Nanobody changes at the surface of a bacterial DUF4258 protein

An aspartate sits in a loop of the target, a bacterial DUF4258 domain-containing protein, offering a negative charge at a site that otherwise features arginines, a lysine, a histidine and a patch of nonpolar side chains. All structures and binding effects described here are model predictions, and none is an experimental finding.

Target sequence: MPLNIEIIGSLAAGDQIALKRHSIVRMRQRRISADEVKEALLSCRLIEDYPTDRPLPSGLVLGYTANDRVIHVVVAIDEDEPMLWVITVYEPTIDEWEEGFDRRRTV

Starting nanobody: QVQLQESGGGLVQAGGSLRLSCAASGNISSILEMGWYRQAPGKEREFVAGIEFGIIFYADSVKGRFTISRDNAKNTVYLQMNSLKPEDTAVYYCAAHTRNPFIDYWGQGTQVTVSS

The predicted pose of the binder on its target:
């Protein structure tokens, strides 16, 4: 089943967000705040879907901060708790992503 | 489940170079980042270098001397270590961060010894 983008936005709005320890480290290194992550998740688009991931289905979403910073967030969704897990977050680069940052470059 | 196998460690004189390799197998499509950590005797394991979504990070102590690269066709990450110092002596561990929210994967480690 594909991830439900409306569930992602709803969980973010309700502050049902958990951060994987790795994502906390990368947020500090990349200077991306928890507020910016929430801003991006509130109006994000799903750009890759991994519905068969275990232990939880996961996906890659694209969102924008209030200051128009583009970020990608890797999420996993626990629909039973419920909880939105933030696995990692980064600013995509043109070296790896086509313009618009929603499609991987070939090769 | 991901398996990581390091190679390339050894003994080298100060100022020398070594290249470490780490081959990944198993559920490799779930890997978000591959990178290197090290642990010297009596010290905590520390981050050295990593690649996540094309973004490369280095610890300050190795910037300008170490280069991380990845060969996607071989599912292998490399750490080129130049201008080695005795302070770089450690067990170097390959690590993979995946989409699993709860665990990461580690290699067995490879010893790097830099003699003065």
């Amino acid at each position: 089943m594909p991830l439900n983008i409306e569930i992602i936005g709803s969980l973010a709005a309700g502050d049902q967000i958990a951060l994987k320890r790795h994502s906390i480290v990368r947020m500090r290194q990349r200077r991306i705040s928890a507020d910016e992550v929430k801003e991006a998740l509130l109006s994000c688009r799903l750009i890759e879907d991994y519905p068969t991931d275990r232990p939880l289905p996961s996906g890659l979403v694209l969102g924008y901060t209030a200051n128009d910073r583009v970020i990608h967030v890797v999420v996993a969704i626990d629909e039973d708790e419920p909880m939105l897990w933030v696995i990692t977050v980064y600013e995509p680069t043109i070296d790896e992503w086509e313009e618009g940052f929603d499609r991987r470059r070939t090769v | 489940q991901v398996q990581l196998q390091e190679s390339g460690g050894g003994l080298v004189q100060a100022g020398g170079s070594l290249r470490l390799s780490c081959a990944a197998s198993g559920n490799i499509s779930s890997i978000l980042e591959m990178g290197w950590y090290r642990q010297a005797p009596g010290k905590e394991r520390e981050f050295v270098a990593g690649i996540e979504f094309g973004i490369i990070f280095y610890a300050d102590s190795v910037k300008g001397r170490f280069t991380i690269s990845r060969d996607n066709a071989k599912n292998t990450v490399y750490l080129q270590m130049n201008s080695l110092k005795p302070e770089d002596t450690a067990v170097y561990y390959c690590a993979a961060h995946t989409r699993n929210p709860f665990i990461d994967y580690w290699g067995q480690g490879t010893q790097v010894t830099v003699s003065s």

Numbering runs sequentially along each chain and follows no antibody scheme. At the start, the binder's Glu33 in CDR1 and Glu52 in CDR2 pair with the target's Arg26 and Arg30. The binder's CDR3 runs past target Lys20 to Pro55, Leu56 and Trp85, and its Arg99 meets the aspartate, Asp53. Each mutant changes the binder and is compared with the reference, the best design so far, which is initially the starting nanobody.

N100V+F102M is predicted to make the nanobody bind worse. In CDR3, Val100 keeps the backbone hydrogen bond to target Lys20 and the contact with Pro55 that Asn100 makes. Phe102 covers target Pro55, Leu56 and Trp85, whereas Met102 reaches only Trp85, and the binder's Pro101 trades Pro55 for Ile87. A flexible chain probably covers this patch less well than a flat ring, though the changes are not tested separately. The reference stays.

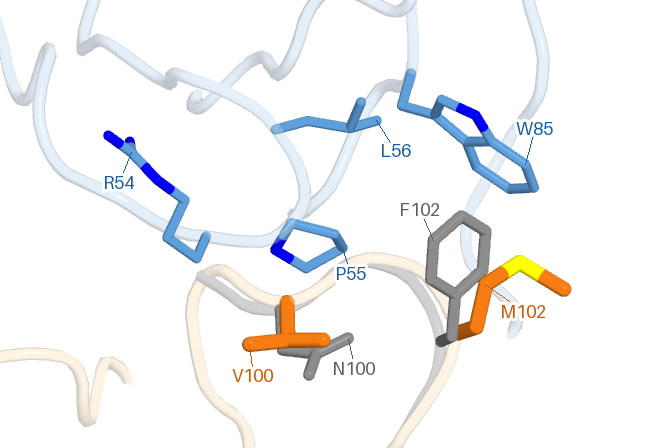
N100V+F102M near target Pro55, Leu56 and Trp85, with old side chains in gray, new ones in orange and target residues in blue. Each close-up shows one of several predicted models, with close polar atoms joined by dashes; some don't hold up in repeat predictions, and the text doesn't count them.

For the F53W+F57Y mutant, the predicted strength of binding grows. Both positions lie in CDR2. Phe53 rests against target Val74 and Tyr90; Trp53 keeps Tyr90 and reaches Arg104 in place of Val74. Tyr57 still lies along the target's helical Gln29 and Arg30 and adds a hydrogen bond to Arg30, while the binder's Glu52 loses one to His22. Either the larger ring or the new hydroxyl could account for the gain. This mutant becomes the reference.

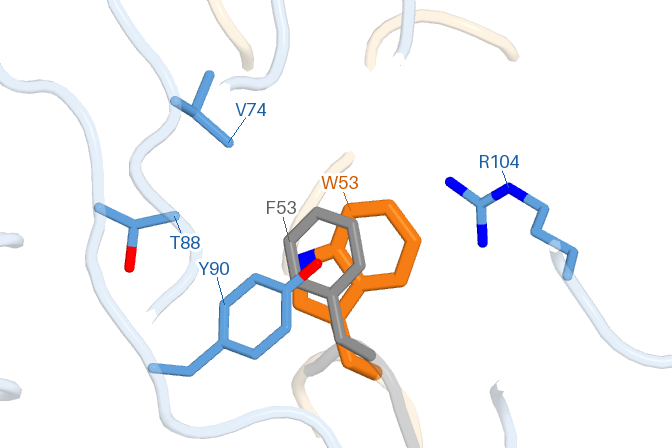
F53W with target Val74, Thr88, Tyr90 and Arg104.

All told, L32I+F102I is expected to bind more weakly. In CDR1, Leu32 only grazes target Val74, Ile87 and Thr88, and Ile32 settles against Thr88. Ile102, however, gives up target Pro55 and Leu56 and hardly reaches Trp85. The lost coverage is the likelier cause, suggesting that nonpolar character alone is not enough at 102. Neither change is kept.

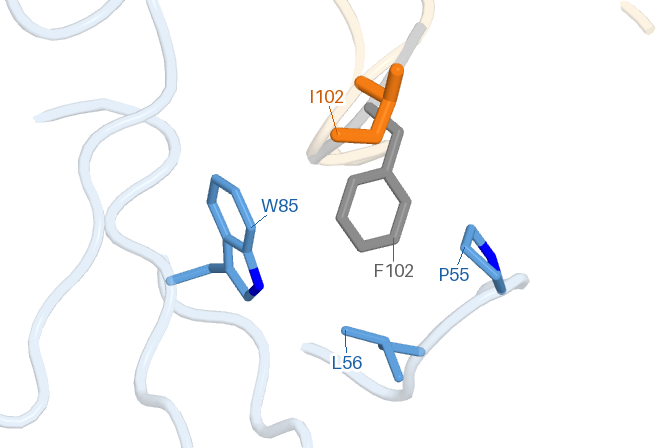
F102I beside target Pro55, Leu56 and Trp85.

The E33N+E52R mutant should bind far less tightly than the reference, and it cannot be placed reliably on the target. In the reference, Glu33 hydrogen-bonds to target His22 and pairs with Arg26, while Glu52 pairs with Arg26 and Arg30 and hydrogen-bonds to Thr88. Removing one negative charge and reversing the other plausibly turns attraction to this basic helix into repulsion. Both glutamates stay.

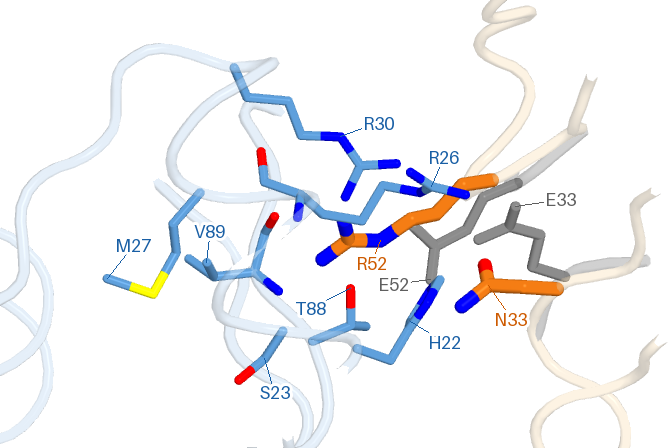
E33N+E52R laid onto the earlier design's pose, near target His22, Arg26, Arg30 and Thr88.

When T98V+F102L is modeled, the complex is greatly destabilized, with no dependable binding position. Thr98 holds target Lys20 through a backbone hydrogen bond, which valine could in principle keep, so that contact does not explain the result. Leucine lacks the broad face that Phe102 presents to target Pro55, Leu56 and Trp85, and this may contribute. The mutant is dropped.

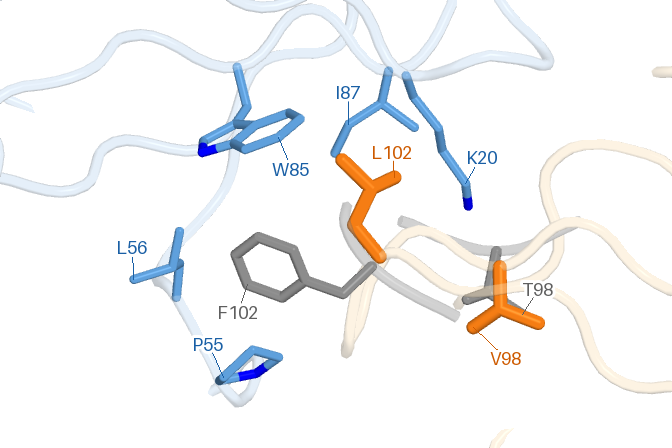
T98V+F102L laid onto the earlier design's pose, with target Lys20, Pro55, Leu56 and Trp85.

With E33N+N100Q present, the binder's predicted hold loosens sharply, and its placement is uncertain. Asn33 cannot reproduce the salt bridge from Glu33 to target Arg26. Gln100 lengthens a residue whose backbone bonds to target Lys20. E33N now appears in two strongly weakened mutants, which points toward the lost charge, but each time it has a companion change. The reference is unchanged.

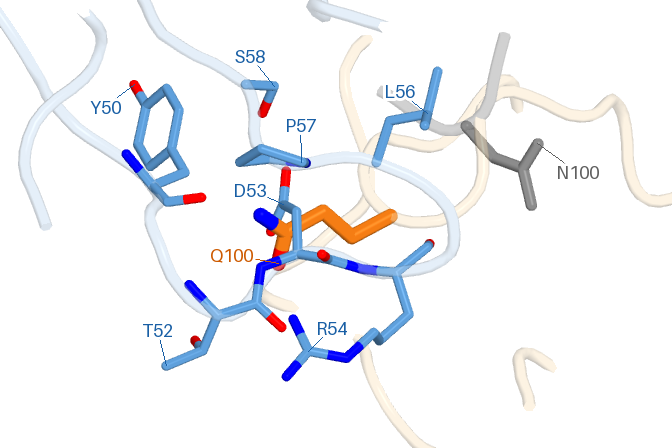
N100Q laid onto the earlier design's pose, near target Tyr50, Asp53, Arg54 and Ser58.

R99V alone makes the nanobody bind far worse in the prediction, leaving no trustworthy pose. Arg99 lies against target Tyr50 and Val74, forms a salt bridge with Asp53 and hydrogen-bonds to Ser58. Valine is short and uncharged and can supply neither polar interaction. With only one change, the loss belongs to this position, where arginine appears to anchor CDR3. Arg99 is retained.

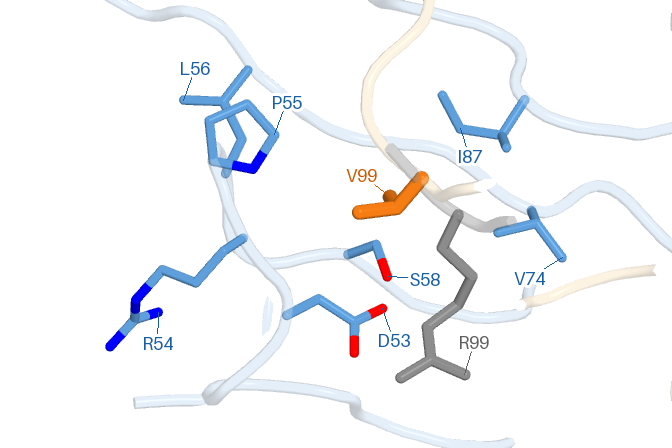
R99V among target Asp53, Ser58, Val74 and Ile87.

For W53Y+R99N, computed binding strength shrinks greatly. Tyr53 keeps target Tyr90, exchanges Arg104 for Val74 and hydrogen-bonds to Tyr50. Asn99 still hydrogen-bonds to target Ser58, but the Asp53 salt bridge and the contacts with Tyr50 and Val74 disappear; the binder's Pro101 also leaves Pro55. Given R99V, position 99 is the probable cause, and a bond to Ser58 seems insufficient on its own. Neither change carries forward.

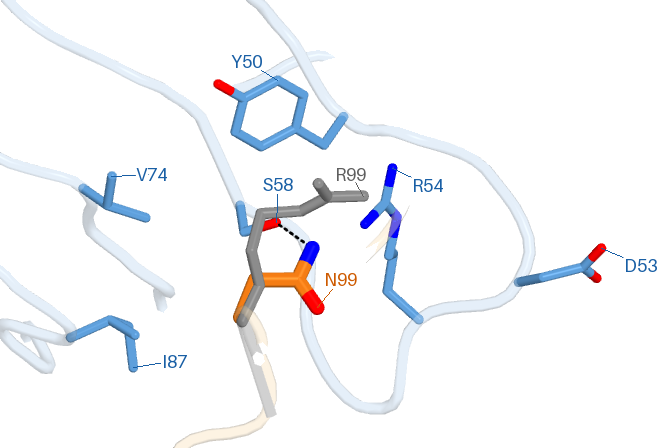
R99N with target Tyr50, Asp53, Ser58 and Val74.

On balance, N100T+P101F is predicted to bind much more weakly, and no convincing complex emerges. In the reference, the backbone of Asn100 bonds to target Lys20, and Pro101 nestles against Pro55 and Trp85. Proline restricts the shape of a loop, so a bulky phenylalanine may both relax CDR3 and crowd the patch. The share due to Thr100 is unknown. The reference stands.

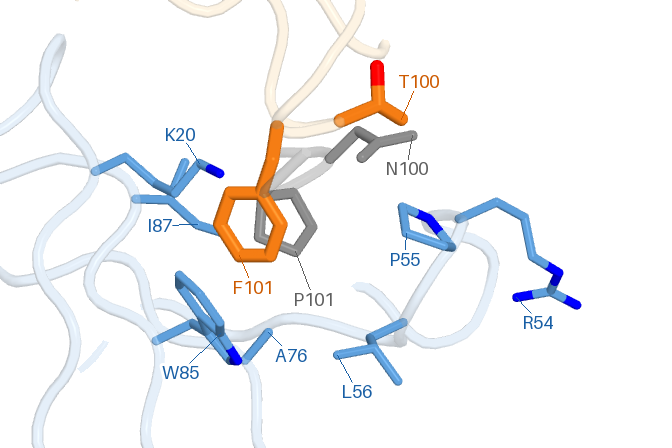
N100T+P101F near target Lys20, Pro55, Ala76, Trp85 and Ile87.

R99H+I103L should bind far less tightly than the reference, and its position on the target is unresolved. Ile103 only brushes target Lys20, so there is little direct contact to lose. Histidine at 99 is shorter than arginine and mostly neutral, making it an unlikely partner for target Asp53 and the more plausible culprit. Both changes are discarded.

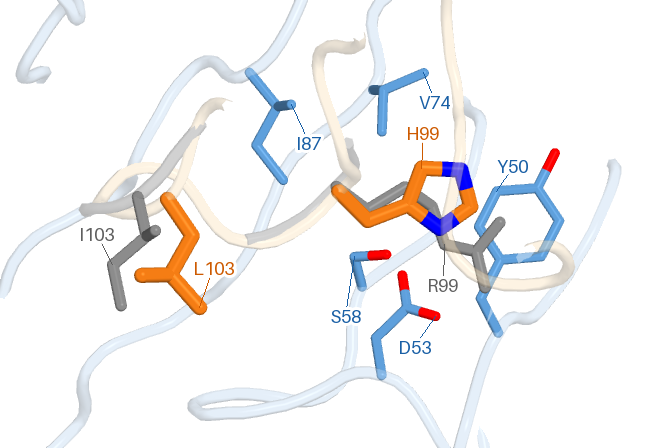
R99H+I103L with target Tyr50, Asp53, Ser58 and Val74.

Modeling Y57E gives a more stable complex. Glu57 keeps the contacts that Tyr57 makes with target Gln29 and Arg30, and the hydrogen bond to Arg30 becomes a salt bridge. The binder's Tyr37 also gains a hydrogen bond to target Arg26. This single change suggests that the basic helix is better served here by an acid than by an aromatic ring. The mutant, carrying Trp53 and Glu57, is the new reference.

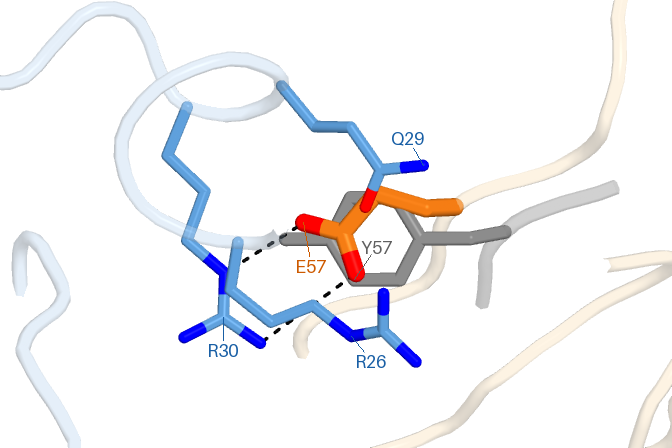
Y57E facing target Arg26, Gln29 and Arg30.

Once T98D+F102V is present, the binder's hold is expected to loosen greatly, and no reliable pose is found. Thr98 bonds to target Lys20 through its backbone, and placing an acid near that lysine does not rescue this mutant. Val102 is probably too small to span target Pro55, Leu56 and Trp85 as Phe102 does, though Asp98 may also disturb the loop. The reference stays.

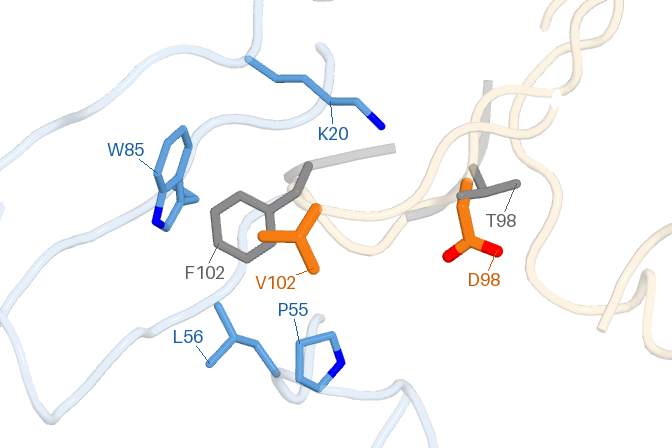
T98D+F102V near target Lys20, Pro55, Leu56 and Trp85.

I28T leaves predicted binding about the same. Neither isoleucine nor threonine at this CDR1 position touches the target consistently, which fits the neutral result. A hydrogen bond appears between the binder's His97 and target His22 without evident benefit. Ile28 is kept.

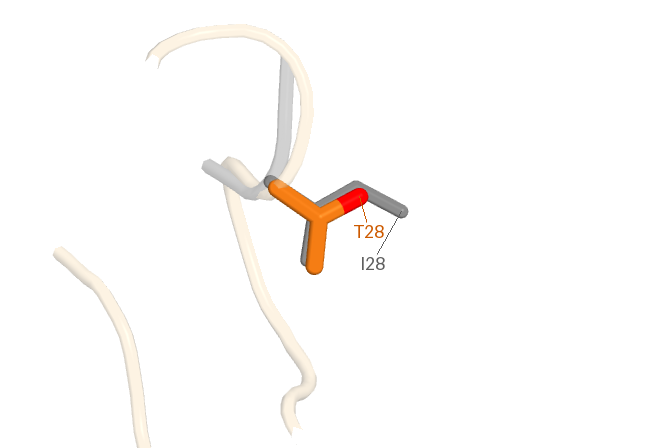
I28T, with no target residue close enough to be drawn.

For W53V+H97I, the modeled strength of binding grows. In the current reference, Trp53 touches target Leu60, Tyr90, Trp97 and Arg104; Val53 retains only Tyr90 and Trp97. At the base of CDR3, the binder's His97 contacts target Lys20, His22 and Ile87, hydrogen-bonding to the Ile87 backbone, whereas Ile97 touches just His22. These reduced contacts do not explain the gain, and neither change can be credited alone. Both join Glu57 in the new reference.

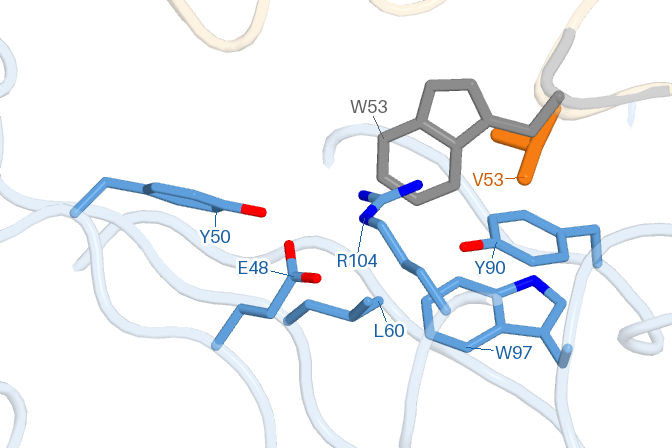
W53V with target Leu60, Tyr90, Trp97 and Arg104.

Taken together, L32I+R99K is predicted to bind much more weakly. Ile32 keeps target Ile87 and swaps Val74 for Thr88. Lys99 preserves the positive charge but touches only target Tyr50, losing Asp53, Ser58 and Val74. CDR2 contacts also rearrange, with new backbone hydrogen bonds to target Trp97 and Arg104 that fail to compensate. Arginine's reach and its forked hydrogen-bonding tip probably matter alongside its charge. The mutant is set aside.

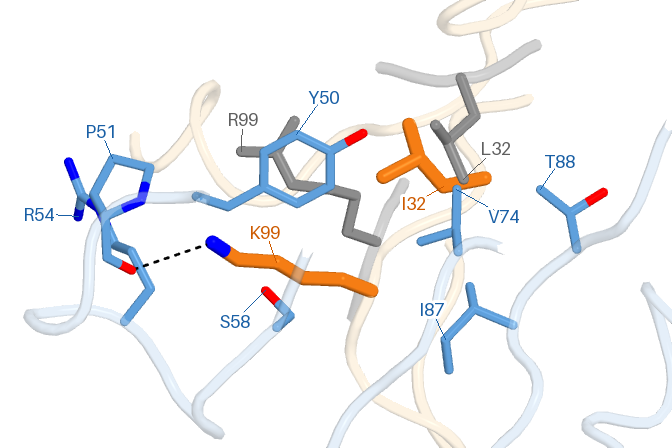
L32I+R99K among target Tyr50, Ser58, Val74, Ile87 and Thr88.

N100L+D104T should bind far less tightly than the reference. The binder shifts on the target. Leu100 meets target Pro55, Leu56 and Ile87 but lacks the backbone bond from Asn100 to Lys20, and Thr104 loses the salt bridge that Asp104 makes with that lysine. Other contacts reshuffle, including the loss of binder Phe47 from target Arg26. Releasing Lys20 plausibly costs more than the new nonpolar contacts return. Neither change is kept.

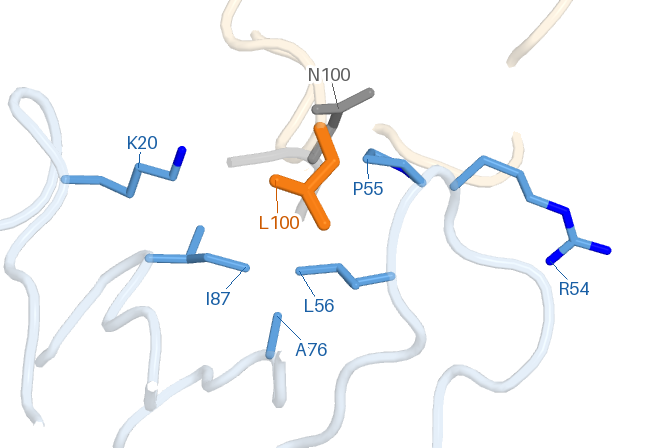
N100L near target Lys20, Pro55, Leu56 and Ile87.

The best design overall is the W53V+H97I mutant, which differs from the start by F53V+F57E+H97I. It is predicted to bind far better than the starting nanobody, and its interface is modeled with confidence.

Final nanobody: QVQLQESGGGLVQAGGSLRLSCAASGNISSILEMGWYRQAPGKEREFVAGIEVGIIEYADSVKGRFTISRDNAKNTVYLQMNSLKPEDTAVYYCAAITRNPFIDYWGQGTQVTVSS

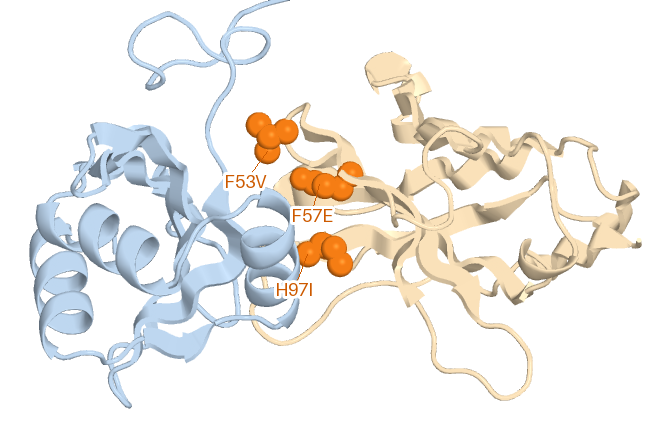
The whole final complex, with the target in pale blue, the binder in pale orange and side chains that differ from the start as orange spheres.

The predictions favor a binder that matches each charged region of this target. Arginine at binder position 99 reaches target Asp53 and Ser58 while lying against Tyr50 and Val74, and every replacement tried, even lysine, comes with a large predicted loss. The target's helical Arg26 and Arg30 favor glutamates at 33, 52 and 57, with the cleanest evidence at 57. Target Lys20 is held by the backbone at 98 and 100 and by an aspartate at 104.

Between these polar anchors, the predictions favor Pro101 and an aromatic Phe102 over the target's patch around Pro55, Leu56 and Trp85, with Leu32 against Val74 and Ile87. Valine at 53, beside target Tyr90 and Trp97, and isoleucine at 97, beside His22, are favored as a pair, so large rings are not needed everywhere. The things to avoid are replacing Arg99, removing or reversing the acids that face the basic helix, putting aliphatic side chains at 102, and giving up the hold on Lys20, although only the first of these is supported by a change tested alone.